# Nanobody mutations against an Rrf2 family transcriptional regulator

Target, an Rrf2 family transcriptional regulator: MMPLSHRSLLAVAAVVDIALHARPSPVAAKFLAARHDLPPRHLETMLQALVRAGILKGVRGPRGGYELARERRRITAGDIARAAMQETSDETTPLPQSRLIDEVVGPALRRATDAFLGELDSVTVEDLCRQSEQKSVFGEIAQRADFTI

Starting nanobody (both chains are numbered sequentially): QVQLQESGGGLVQAGGSLTLSCAVSGLTFIIPRMGWFRQAPGKEREFVAAIMVGSGRTYYTDSVKGRFTISRDNAKNTVFLQMNSLKPEDTAVYYCAAAQFAGADDYDLWEEYAYWGQGTQVTVSS

Structure prediction before any mutation:
Amino acid sequence: MMPLSHRSLLAVAAVVDIALHARPSPVAAKFLAARHDLPPRHLETMLQALVRAGILKGVRGPRGGYELARERRRITAGDIARAAMQETSDETTPLPQSRLIDEVVGPALRRATDAFLGELDSVTVEDLCRQSEQKSVFGEIAQRADFTI
Amino acid sequence: QVQLQESGGGLVQAGGSLTLSCAVSGLTFIIPRMGWFRQAPGKEREFVAAIMVGSGRTYYTDSVKGRFTISRDNAKNTVFLQMNSLKPEDTAVYYCAAAQFAGADDYDLWEEYAYWGQGTQVTVSS
Repeated sequence: MMPLSHRSLLAVAAVVDIALHARPSPVAAKFLAARHDLPPRHLETMLQALVRAGILKGVRGPRGGYELARERRRITAGDIARAAMQETSDETTPLPQSRLIDEVVGPALRRATDAFLGELDSVTVEDLCRQSEQKSVFGEIAQRADFTI
Repeated sequence: QVQLQESGGGLVQAGGSLTLSCAVSGLTFIIPRMGWFRQAPGKEREFVAAIMVGSGRTYYTDSVKGRFTISRDNAKNTVFLQMNSLKPEDTAVYYCAAAQFAGADDYDLWEEYAYWGQGTQVTVSS
């Protein structure tokens, strides 16, 4: 399993977006897709995978959408990446049996994957939300908080 | 189904050493954290040690620091607890546990571990 993919990048971004925008109402997939100029079908599949992993939860109804299933300080970028990596395992071509793969190449890449995920586990959704606000990525997210400056 | 199996428990004299193993089977996802907990008779289950699988960072309860070492075999999903300088107060059933989430600052909360072994008895005689 490759450490980071386009899917994993989008999964982390989607969770951060939802964490920042799910108040007062859950974030509908169509608004998330429009905000990032993404095909809605790909986004829905990814959001559903994050629900199955326990990172997001879905809310039904006309004001429904997605919100975090856990506090943002308790979700790491590594947790999100693992969920995204799990879903891509449906690529079904088995590797050939090989002592080179099993004993040499596989272990080396597993160590690299572990190191990559380990670095991501030091970064919480809370951290990414704070950085996004500090850099004004969404511009007006913290308008009400700015009244106290 | 994820299953955890502890082994290596037994009777040992104070000052002695013991190595516990935890074999993990039935995985369909990548485990971010493994832990060891223990429960002495009449007491609540308490945290002993944890290891973050990705970073290799380890955590210990104060009473075992410098005496116990948690480690993992990278080639296998097996976690170890090396216990040195054992004391009678280390007598307990030791449980291996696996978390679903890495989670900041919750490595010592038993509620954050989704999968548990059946436990192995460690008895330290004086």

All structures and changes in binding described here come from computation, not measurement.

## I30R+Y113K

What happens with basic residues at CDR1 position 30 and CDR3 position 113?

Prediction: This candidate is a far poorer predicted binder, with no reliable pose. I30 lies against target R82, M85 and L117, while Y113 has no consistent contact. Arginine may be repelled by R82, but the mutations' effects cannot be separated.

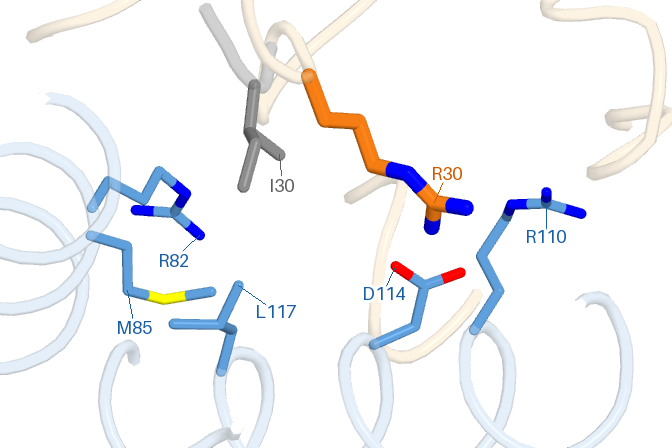
I30R overlaid on the parent's pose near R82, M85 and L117, with the old side chain gray, the new one orange and target residues blue. The close-ups each come from a single predicted structure, whose polar contacts are dashed; the text goes by what most predictions agree on, which may be fewer bonds.

## I30Q

Can a neutral, polar side chain replace this isoleucine?

Prediction: Modelled binding is about the same, so the parent sequence stays. Q30 keeps the contact with target L117 and hydrogen-bonds to R82 and D114. These bonds may offset losing the M85 contact and binder T28's backbone bond to target Q86.

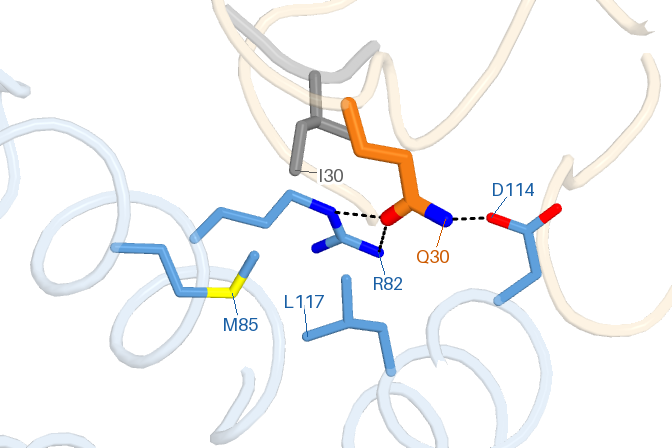
I30Q with target R82, M85, D114 and L117.

## A102K

How does lysine fare at CDR3 position 102?

Prediction: It makes a far poorer predicted binder, whose placement is uncertain. A102 hydrogen-bonds through its backbone to target D79 and rests against D121. Those acids could complement lysine, but there may be no room for it.

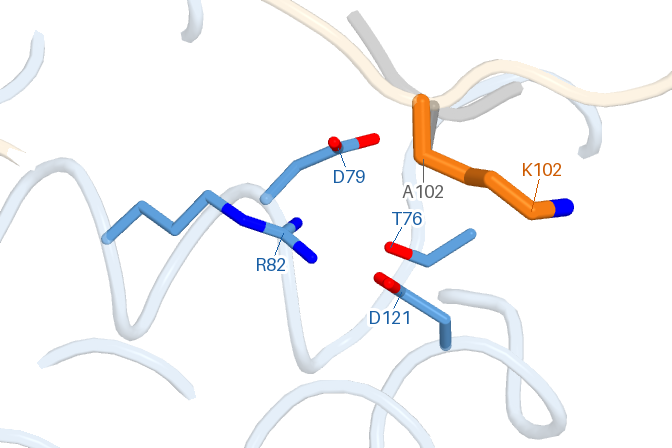
A102K with target T76, D79, R82 and D121.

## I30W+F101E

What follows from tryptophan in CDR1 and glutamate in CDR3?

Prediction: The result is a far poorer predicted binder without a dependable pose. Tryptophan may crowd I30's site by target R82, M85 and L117. Glutamate replaces a ring lying against target G54, R70 and D79, and could repel D79. Either mutation might be responsible.

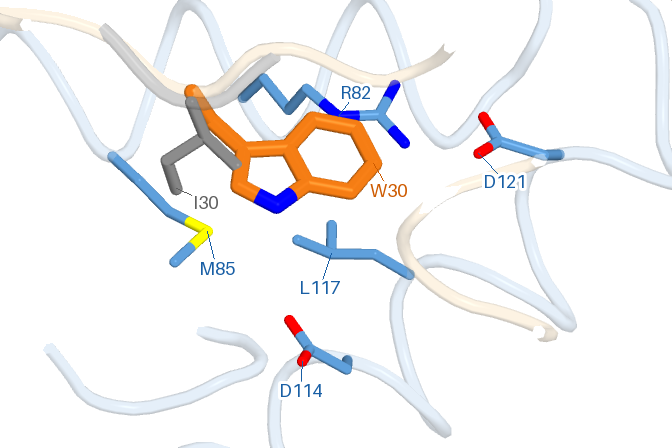
I30W overlaid on the parent's pose near target R82, M85 and L117.

## A102L

Does an uncharged leucine suit position 102?

Prediction: This too is a far poorer predicted binder, and no convincing pose emerges. Since leucine and lysine fare alike, size is the likelier obstacle where A102 approaches target D79 and D121.

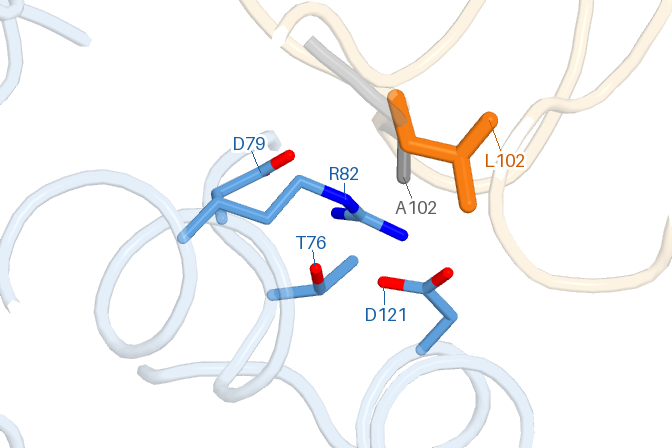
A102L with target T76, D79, R82 and D121.

## F29T+E112D

What do smaller side chains at CDR1 position 29 and CDR3 position 112 do?

Prediction: They give a better predicted binder, which becomes the parent sequence. T29 hydrogen-bonds to target Q86, which F29 only leaned on. D112 keeps the salt bridge to target R74 but drops the one to R70.

Elsewhere, binder G103 gains backbone bonds to target R70 and D79, while binder D106 loses its R74 bridge and D105 nears the like-charged target E71. CDR3 may be seated better overall, though this candidate isolates neither mutation.

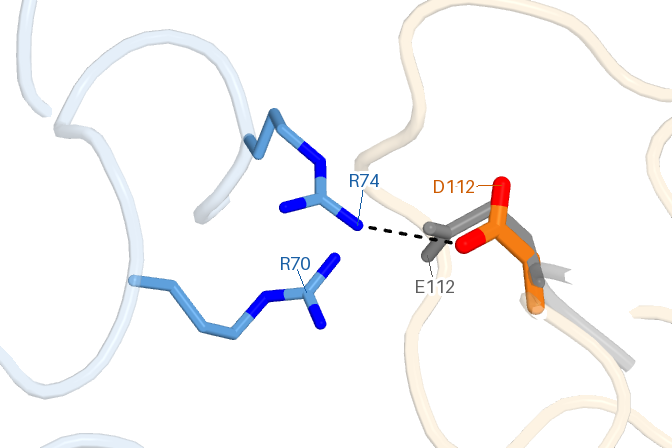
E112D with target R70 and R74.

## A104T

Does threonine at CDR3 position 104 matter?

Prediction: A better predicted binder results, and A104T joins the parent sequence. Both residues merely graze target R74, so the contacts do not explain the gain.

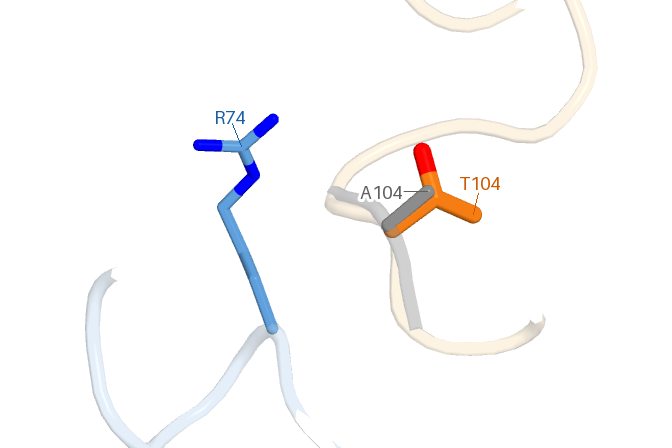
A104T with target R74.

## V53T

What if a hydroxyl replaces a methyl at CDR2 position 53?

Prediction: This is a better predicted binder and the new parent sequence. Like valine, T53 only brushes target D114, though a hydroxyl may suit that acidic neighbour better. At D114, binder framework N74 gains contact and R72 loses its salt bridge. The hydrogen bond to target Q86 passes from binder T29 to T28.

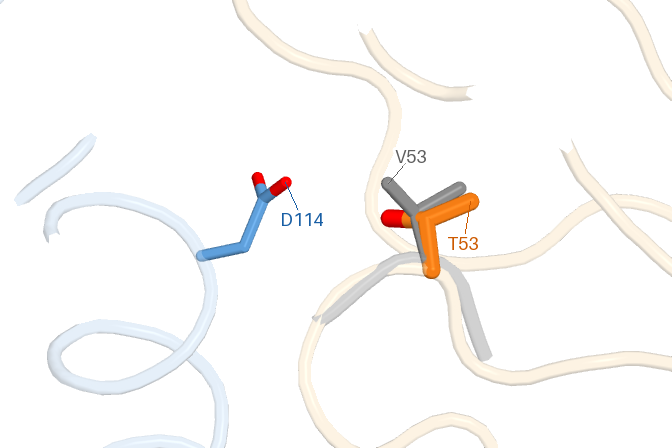
V53T with target D114.

## P32M

Can methionine stand in for the CDR1 proline?

Prediction: The candidate is a far poorer predicted binder and lacks a trustworthy pose. P32 sits against target R82. Methionine is longer and frees the backbone, so it may crowd the site or loosen the loop.

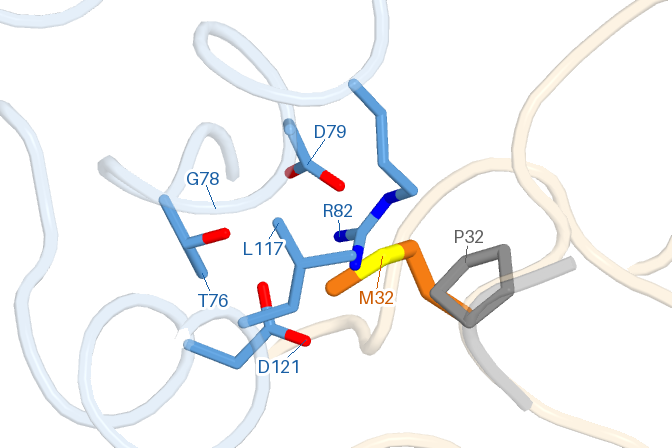
P32M overlaid on the parent's pose near target D79, R82 and L117.

## F101A

What does removing the ring at CDR3 position 101 do?

Prediction: It leaves a far poorer predicted binder. F101 lies against target G54, R70 and D79, whereas alanine scarcely reaches the latter two. Binder Q100 loses its hydrogen bond to the backbone of target A53, G103 its bond to R70, and I30 its R82 contact. The ring appears to steady the surrounding interface.

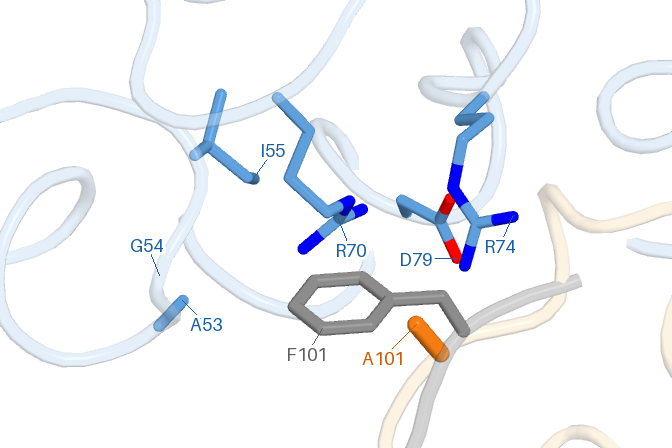
F101A with target A53, G54, R70 and D79.

## T29F

What if position 29 returns to phenylalanine?

Prediction: Expected binding is essentially unchanged, and T29 stays. Either side chain rests on target Q86. This suggests that the earlier gain from F29T+E112D came mainly from position 112.

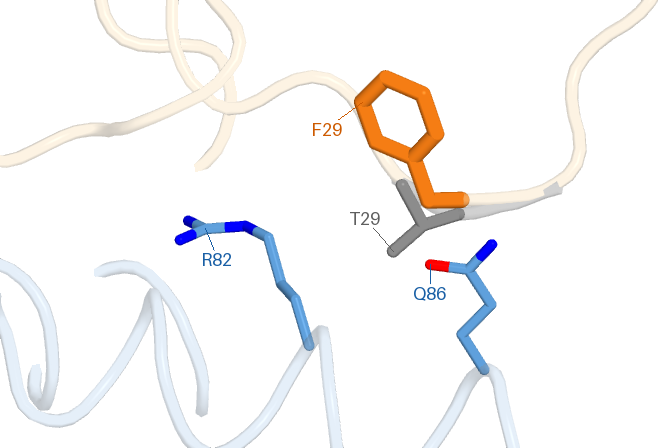
T29F with target R82 and Q86.

## D112E

And if position 112 returns to glutamate?

Prediction: Glutamate gives a poorer predicted binder. E112 bridges to target R70 as well as R74, but binder D105 no longer lies against R74. The shorter aspartate may let CDR3 fit better, so an added salt bridge need not be a gain.

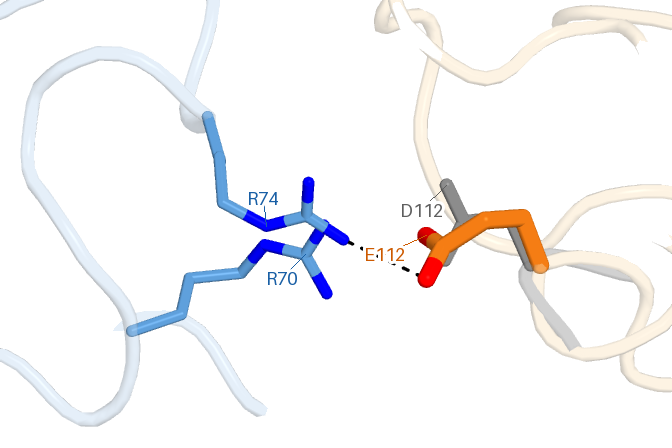
D112E with target R70 and R74.

## I30V+S55P

How does valine in CDR1 fare alongside proline in CDR2?

Prediction: Together they make a far poorer predicted binder. V30 loses isoleucine's contact with target L117 and hardly reaches R82. P55 presses on target A115, where S55 only skimmed G118. Binder T53 settles against target D114, and T28 loses its bond to Q86. Lost packing or a distorted CDR2 could each be the cause.

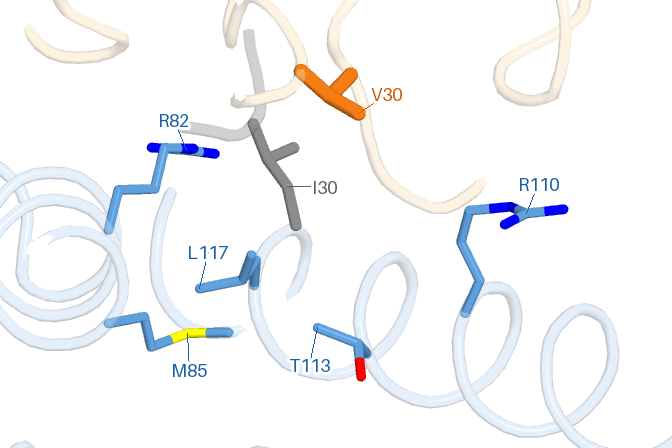
I30V with target R82, M85 and L117.

## T104E

Does an acid at position 104 suit the nearby target arginines?

Prediction: The candidate is a poorer predicted binder. T104 only grazes target R74, while E104 forms a salt bridge with R70. However, binder G103 loses its backbone bond to R70, D105 its packing on R74, and I30 its R82 contact. The new bridge seems to displace more useful interactions.

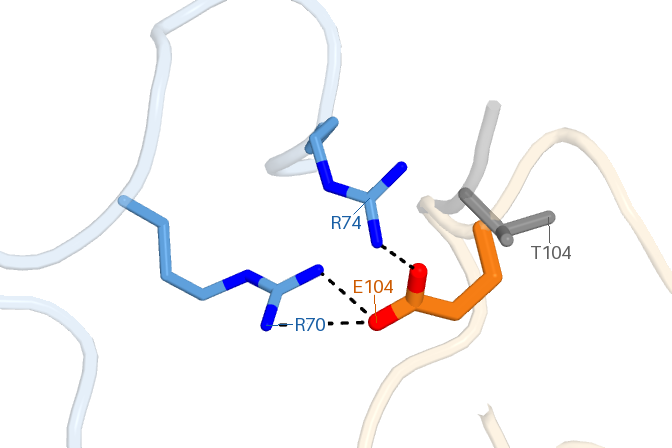
T104E with target R70 and R74.

## G54D

What does aspartate do in place of the binder's CDR2 glycine?

Prediction: It produces a far poorer predicted binder. Glycine lightly meets target D114 and G118. D54 bridges to target R82 and packs against D114 and L117, but sits close to the negative charges of D114 and D121.

Binder I30 loses its L117 contact, N74 loses its backbone bond to target R110, and D105 nears target E71, while the bonds to Q86 rearrange. Repulsion and crowding probably outweigh the salt bridge.

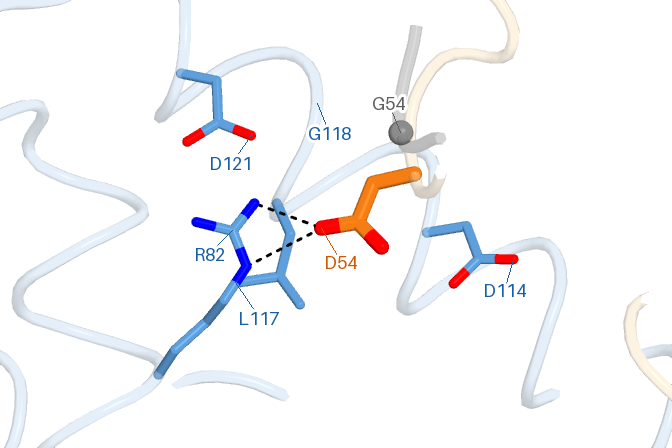
G54D with target R82, D114, L117 and D121.

## F101M

Can a flexible hydrophobic side chain replace F101?

Prediction: Methionine yields a poorer predicted binder. It keeps target R70 and D79 and reaches I55 and I75, but leaves G54. Binder D105 gains a salt bridge to target R74, while Q100 loses its bond to A53. Methionine seems to fill the site only partly as the ring does.

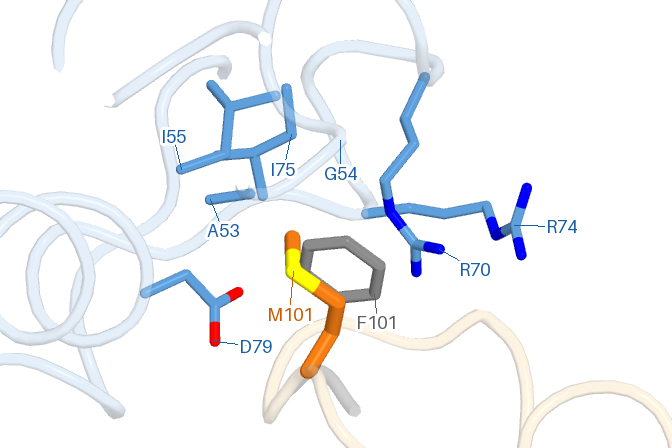
F101M with target G54, I55, R70, I75 and D79.

## F101I

How does a branched side chain compare there?

Prediction: With isoleucine, the nanobody is a far poorer predicted binder. It contacts target R70 and D79 but not G54, and binder Q100 again loses its bond to A53. Lacking both methionine's reach and phenylalanine's flat face, it suggests that hydrophobicity alone is insufficient.

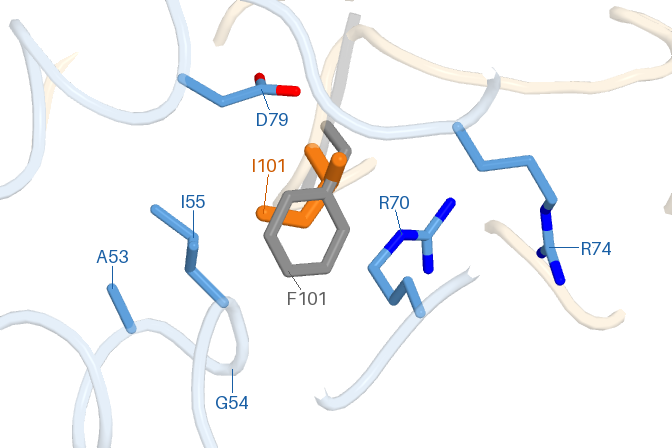
F101I with target A53, G54, R70 and D79.

## The resulting design

The best candidate carries F29T+V53T+A104T+E112D. It is a far better predicted binder than the starting nanobody, with a confidently modelled interface.

Final sequence: QVQLQESGGGLVQAGGSLTLSCAVSGLTTIIPRMGWFRQAPGKEREFVAAIMTGSGRTYYTDSVKGRFTISRDNAKNTVFLQMNSLKPEDTAVYYCAAAQFAGTDDYDLWEDYAYWGQGTQVTVSS

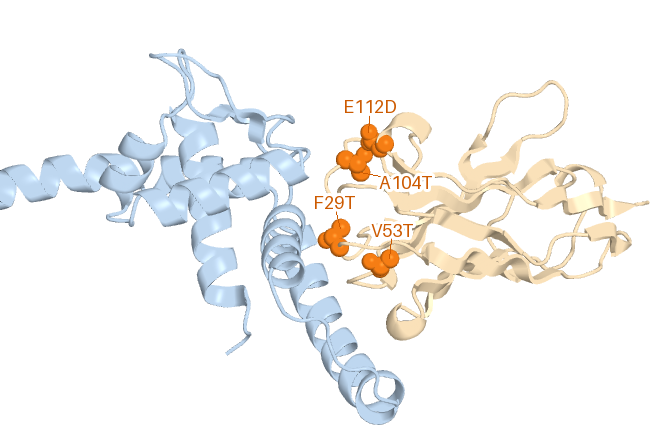
The final complex, with the target pale blue, the binder pale orange and side chains that differ from the start as orange spheres.

## What this target wants

In CDR3, the predictions favor an aromatic F101 against target G54, R70 and D79, and a small residue at 102. The backbone of binder A102 and G103 bonds to target D79, with G103 also reaching R70, while Q100 bonds to target A53. Short acids at 105 and 112 pair with target R73 and R74 respectively.

In CDR1, they favor keeping P32 against target R82, with isoleucine or glutamine at 30 reaching R82 and L117. Binder T28 bonds to target Q86, and position 29 accepts threonine or phenylalanine. Framework N74 bonds to target R110 and D114. Threonine is favored at binder positions 53 and 104 despite little direct contact.

The predictions disfavor bulk at 102, methionine at 32, loss of the ring at 101, and an acid at binder position 54 beside target D114 and D121. They also disfavor glutamate at 104 or 112, where a salt bridge to target R70 comes at the expense of neighbouring contacts.